# Side-chain edits in a minibinder against a Streptomyces FHA domain-containing protein

The target was an FHA domain-containing protein from Streptomyces.

Target sequence, possibly a single domain: MSRNHHFHLDRGDHSITVNVGPGRTGGIELLVDGKVIEYRREHGTGTTVLNGQLPDDPARAFVVRVHQPHLVRVKPGCTLELDGVELPMPERYTAF

Starting binder sequence: SSEEELERLIEELAEQTTDEGILKVAKQILEVLEKGGKTKKSRKLFRKARGKITLFLTINPELADEKKEFSKKFDEIDAAFDKALAQ

All structures and binding outcomes here were predicted by computer rather than measured.

## K44N

With K44N, predicted binding dropped below that of the starting design. K44, on the binder's third helix, had rested against the target's D13 in a salt bridge. Asparagine still touched D13 but offered only a neutral hydrogen bond, suggesting that the charge pairing helped in this pose. The edit was discarded.

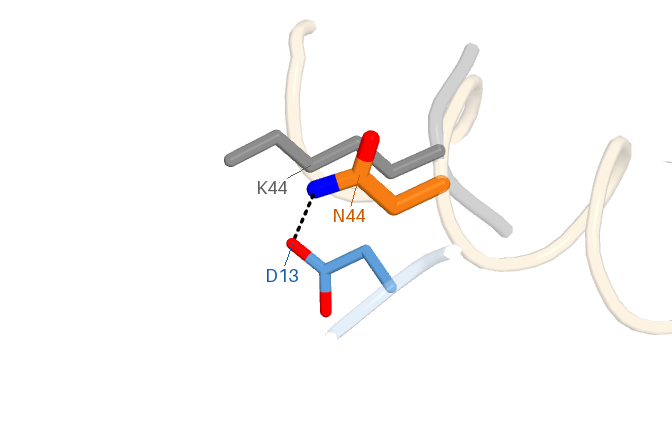
K44N beside target D13, with the old side chain in gray, the new one in orange and the target residue in blue. Only one of the repeated predictions is pictured each time, with dashes for its possible hydrogen bonds; the text follows the consensus of the predictions, so the two can differ.

## K44R/R50V

When K44R/R50V was introduced into the starting design, modelled binding declined. R44 preserved the salt bridge to target D13. Binder R50 had lain along target D33, G34 and K35, whereas the short valine reached only D33. That lost coverage was a plausible cause, although other contacts shifted and the edits were not separated. Neither was kept.

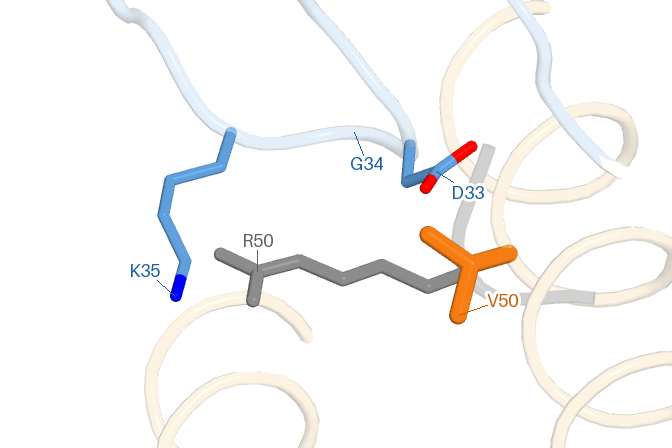
R50V with target D33, G34 and K35.

## L55I

L55I in the binder greatly weakened predicted binding and was rejected. L55, on the third helix, had nestled against target H8 and A95, and the variant could not be placed reliably on the target. Isoleucine matches leucine in size and hydrophobicity but branches closer to the backbone, so the site appeared sensitive to shape.

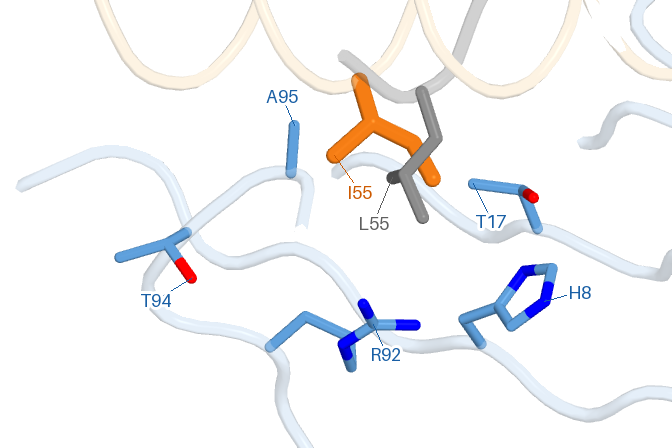
L55I among target H8, T17, R92, T94 and A95.

## D19K

The computed effect of D19K on binding, judged against the starting design, was neutral. D19, on the second helix, had only grazed target F96, and lysine found no lasting partner. Elsewhere, binder I59 gained a backbone hydrogen bond with target A95, while binder I22 and V25 left target F96. Such gains and losses may have cancelled, and D19 stayed.

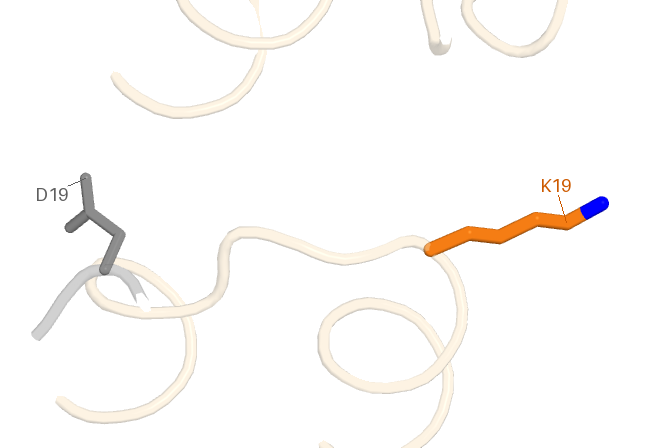
D19K, with the old binder laid onto the new pose and no target residue near enough to draw.

## R47K/I59E

The R47K/I59E variant was predicted to lose much of its affinity and was set aside. Binder R47 had touched target D33, and I59 had fitted against target H6, Y93 and T94. No dependable pose remained. Putting a carboxylate where a hydrocarbon had packed seemed the harsher change, since burying a charge strips it of water, but a contribution from R47K could not be excluded.

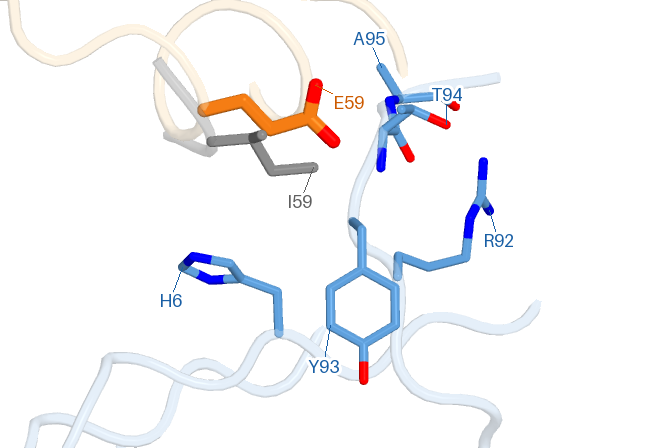
I59E laid onto the earlier design's pose, with target H6 and R92 through A95.

## K44Y/R50A

K44Y/R50A likely made a looser binder than the starting design, according to the prediction. Tyrosine touched target D13 but could not form a salt bridge, and alanine merely brushed target D33 and G34, losing K35. Either loss could have mattered, as could the vanished salt bridge between binder K52 and target D10. The starting design remained the best so far.

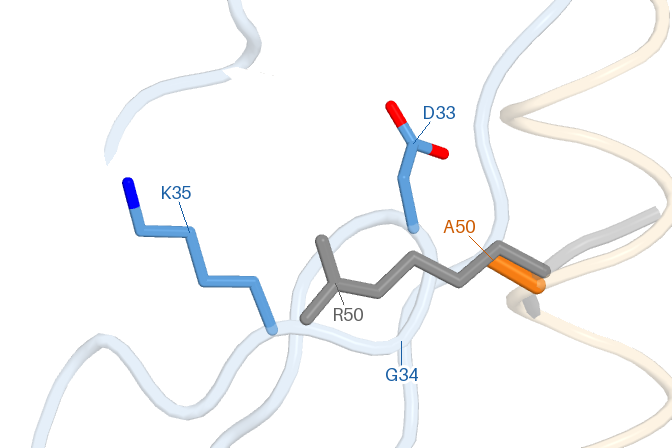
R50A with target D33, G34 and K35.

## K27D

With K27D, predicted binding rose, and this became the best design so far. Neither lysine nor aspartate at this second-helix position held a contact with the target, so the benefit was presumably indirect. Binder D78 gained a salt bridge to target K35, while binder R47 and L55 reached target P55 and R92, respectively. Some contacts lapsed, including binder K52's salt bridge to target D10. How the charge reversal produced these shifts was unclear.

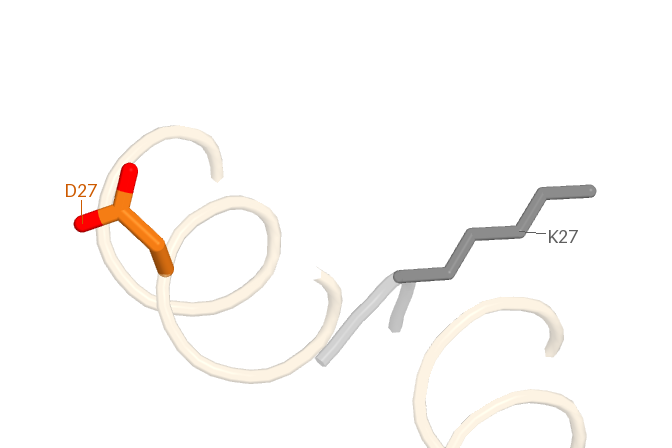
K27D, with the old binder laid onto the new pose and no target residue close enough to show.

## L55S/T58K

When L55S/T58K was added to the K27D design, modelled binding declined steeply. Binder L55 had lain against target H8 and R92, and T58 against target H6, but the variant had no trustworthy pose. Serine removed most of a hydrophobic side chain, while lysine put a long, charged one in place of a compact threonine. Either might have disrupted the fit, and both were dropped.

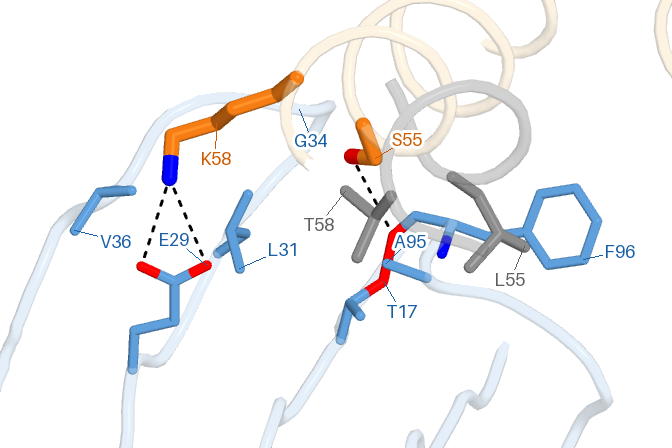
L55S/T58K with target T17, E29, L31, G34, V36, A95 and F96.

## I59W

I59W sharply weakened predicted binding relative to the K27D design and was not retained. Isoleucine had sat against target H6, Y93 and T94, whereas with tryptophan the binder's placement became uncertain. The broad, rigid indole was probably too bulky, suggesting that hydrophobicity alone did not satisfy this site.

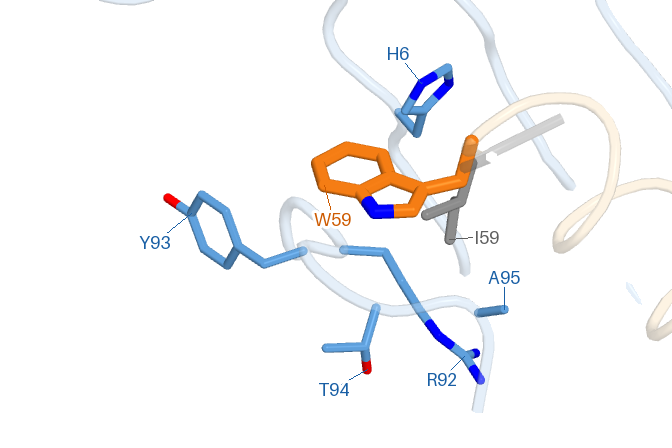
I59W with target H6, R92, Y93, T94 and A95.

## R50T/T58Y

The effect of R50T/T58Y on computed binding, judged against the K27D design, was a large reduction. Threonine lacked the reach that had let R50 span target D33 through K35, and tyrosine added a large ring where T58 had met target H6. Without a credible pose, lost coverage could not be distinguished from crowding. Neither edit went forward.

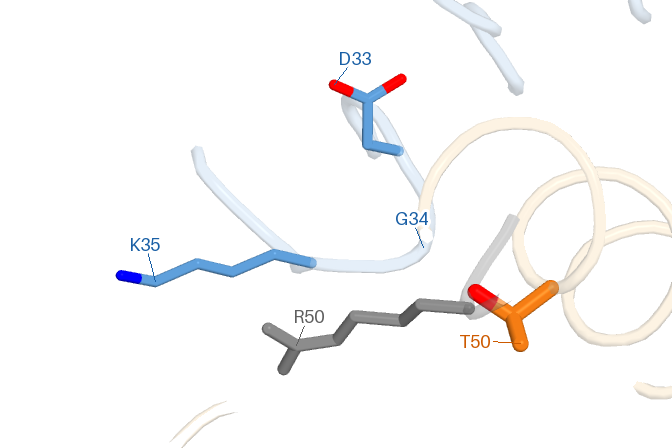
R50T laid onto the earlier design's pose, beside target D33, G34 and K35.

## L55Y/F56M

The L55Y/F56M variant was predicted to have far less affinity than the K27D design and was discarded. Binder L55 had contacted target H8 and R92, with F56 alongside on target A95 and F96. No convincing complex emerged after the edits. Tyrosine may have overfilled the leucine's site, although exchanging a flat aromatic ring for flexible methionine could also have hurt.

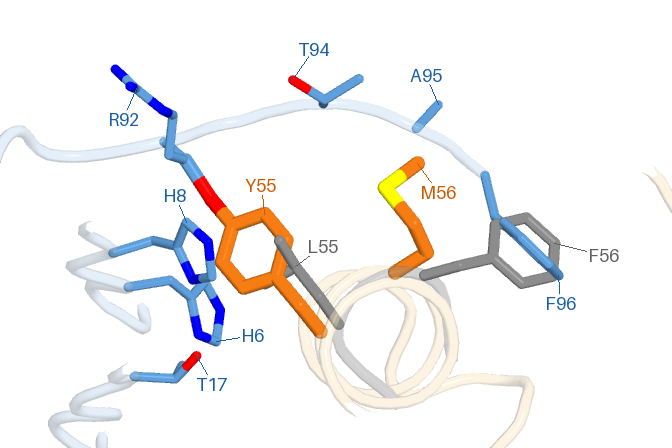
L55Y/F56M with target residues including H8, R92, A95 and F96.

## R47N/E66K

R47N/E66K likely made a much tighter binder, as modelled, and both edits joined K27D in the best design so far. N47 kept the contact with target D33 but gave up P55, and binder R50 gained a hydrogen bond to the backbone of target D33. Position 66, on the fourth helix, had no stable target contact before or after. The new hydrogen bond or the altered charge distribution may have helped, but the contacts did not explain so large a gain or assign it to either edit.

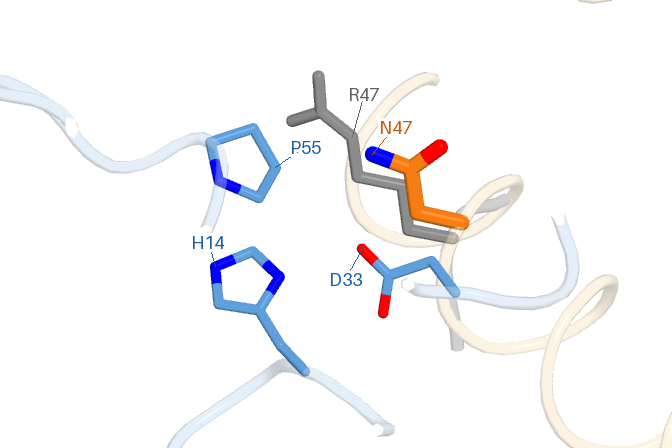
R47N with target H14, D33 and P55.

## L55Q

With L55Q, predicted binding fell below that of the best design so far, so leucine stayed. Glutamine touched target A95 but lost leucine's packing against target H8 and R92. A polar amide was apparently a poor substitute for a branched hydrocarbon tip, which can lie against a histidine ring or the aliphatic stem of an arginine.

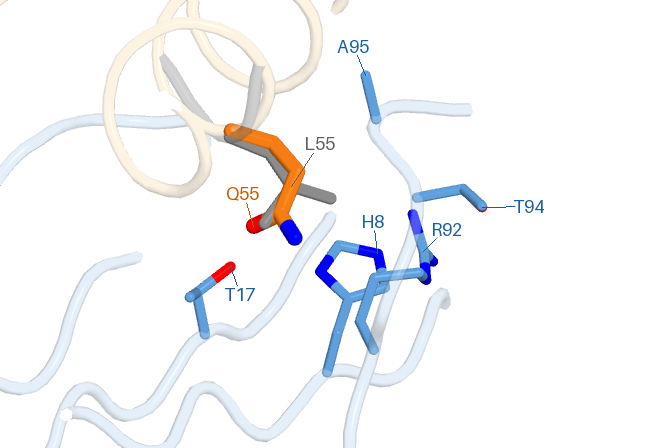
L55Q among target H8, T17, R92, T94 and A95.

## N47Y/L55T

When N47Y/L55T was introduced into the best design so far, computed binding declined greatly, and the pair was rejected. Tyrosine covered target P55 as well as D33, and binder K67 gained a salt bridge to target E29. Threonine, however, only skimmed target H8, T17, R92 and A95. Given the earlier edits at position 55, the loss of leucine's packing was the likelier cause.

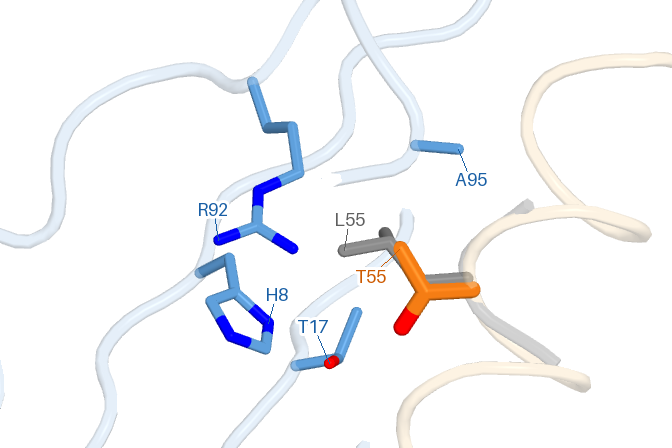
L55T with target H8, T17, R92 and A95.

## N47R/I59L

N47R/I59L in the binder strengthened predicted binding, giving a new best design so far. The restored R47 regained target P55 alongside D33. I59 had by then been touching target H6, T94 and A95, and leucine kept these while adding R92 and Y93. Its branch, farther from the backbone, may have suited this surface better, although the gain belonged to the two edits together.

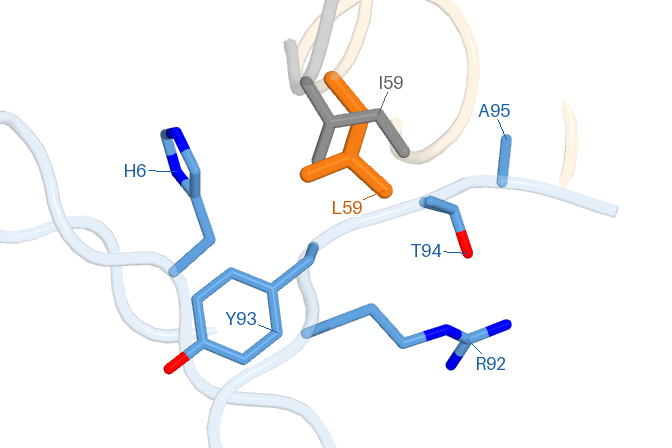
I59L with target H6 and R92 through A95.

## K44R

The predicted effect of K44R on binding, judged against the best design so far, was neutral, and the edit was not adopted. K44 no longer held a target contact. Arginine recovered the salt bridge to target D13, while binder K52 left target F96. In this design, a charge pair at position 44 seemed to offer little net benefit.

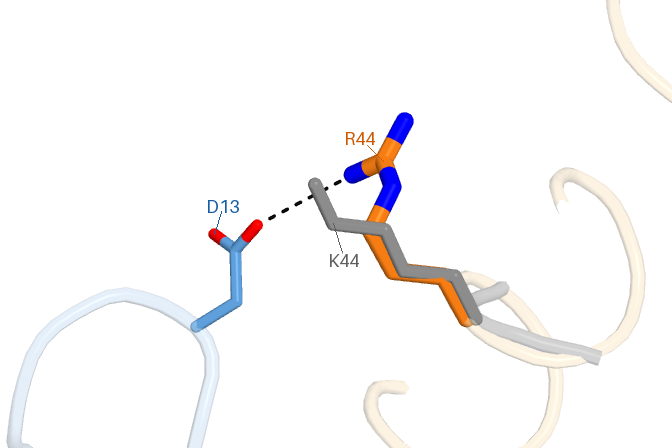
K44R beside target D13.

## G51A/L59V

The G51A/L59V variant was predicted to lose a great deal of affinity against the best design so far and was discarded. Valine retained target H6 and T94 but fell short of R92, Y93 and A95. Alanine, like glycine, only brushed target S15 and G34, yet binder R50 lost its hydrogen bond to target D33. An underfilled site at 59, an intruding methyl at 51, or both could have been responsible.

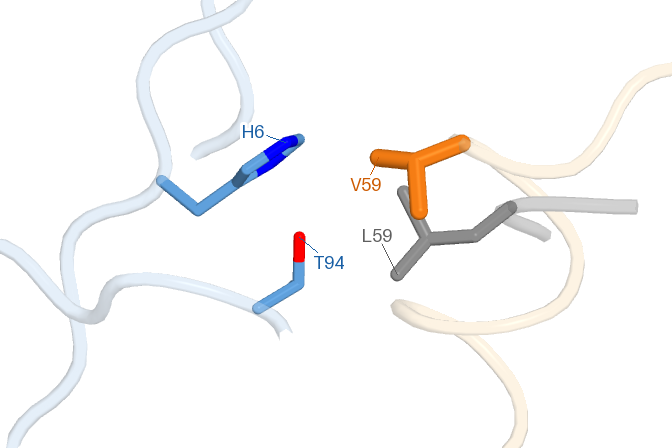
L59V with target H6 and T94, the old binder laid onto the new pose.

## K52R

K52R likely left the binder neither tighter nor looser than the best design so far, as modelled, and was not kept. Lysine had leaned on target F96, while arginine made no persistent contact. That packing therefore appeared to contribute little.

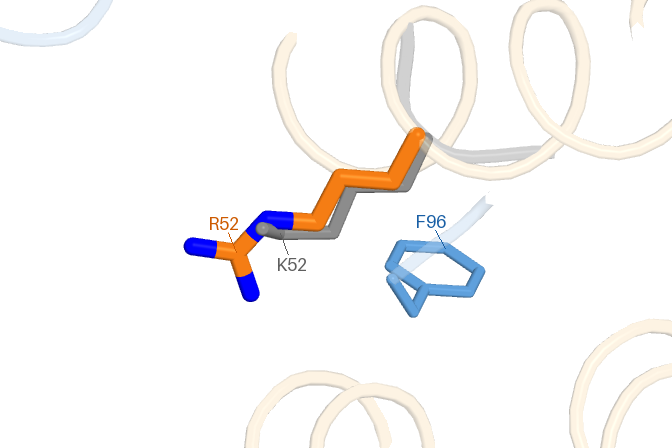
K52R beside target F96.

## The final design

The best design overall carried K27D/I59L/E66K, with position 47 back at its original arginine. It was predicted to bind far better than the starting design, through a confidently modelled interface.

Final binder sequence: SSEEELERLIEELAEQTTDEGILKVADQILEVLEKGGKTKKSRKLFRKARGKITLFLTLNPELADKKKEFSKKFDEIDAAFDKALAQ

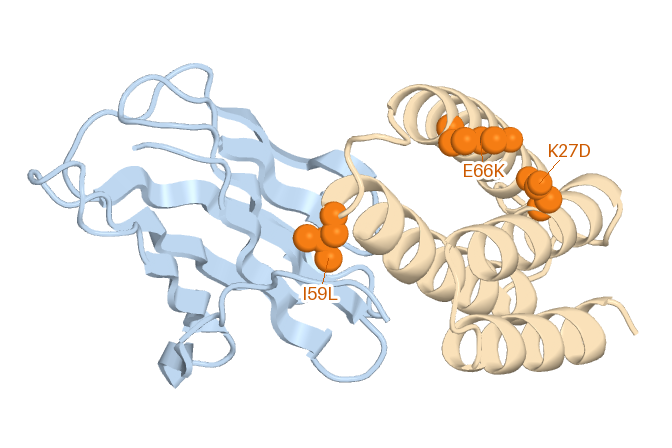
The final complex, with the target in pale blue, the binder in pale orange and side chains that differ from the start as orange spheres.

## What the target wanted from a binder

The predictions favored an interface carried by the binder's third helix, with leucine at 55 against target H8 and R92, and leucine at 59 against target H6 and R92 through A95. Every design that replaced L55 fared worse, even with isoleucine. Position 59 accommodated isoleucine or leucine, but tryptophan was strongly disfavored, as were paired edits containing valine or glutamate. Both sites appeared to need a medium-sized aliphatic side chain, making extra bulk, shortening and polarity the things to avoid.

Along target D33 through K35, the predictions favored the long arginine at binder position 50, although its replacements were tested only in pairs. The best design also kept G51 and T54 near target G34, F56 on target A95 and a compact T58 on target H6, and paired binder D78 with target K35. Binder position 47 appeared more tolerant, and arginine at 44 or 52 added no predicted benefit. D27 and K66 belonged to the favored design without steady target contacts, though only K27D was shown to improve the prediction on its own.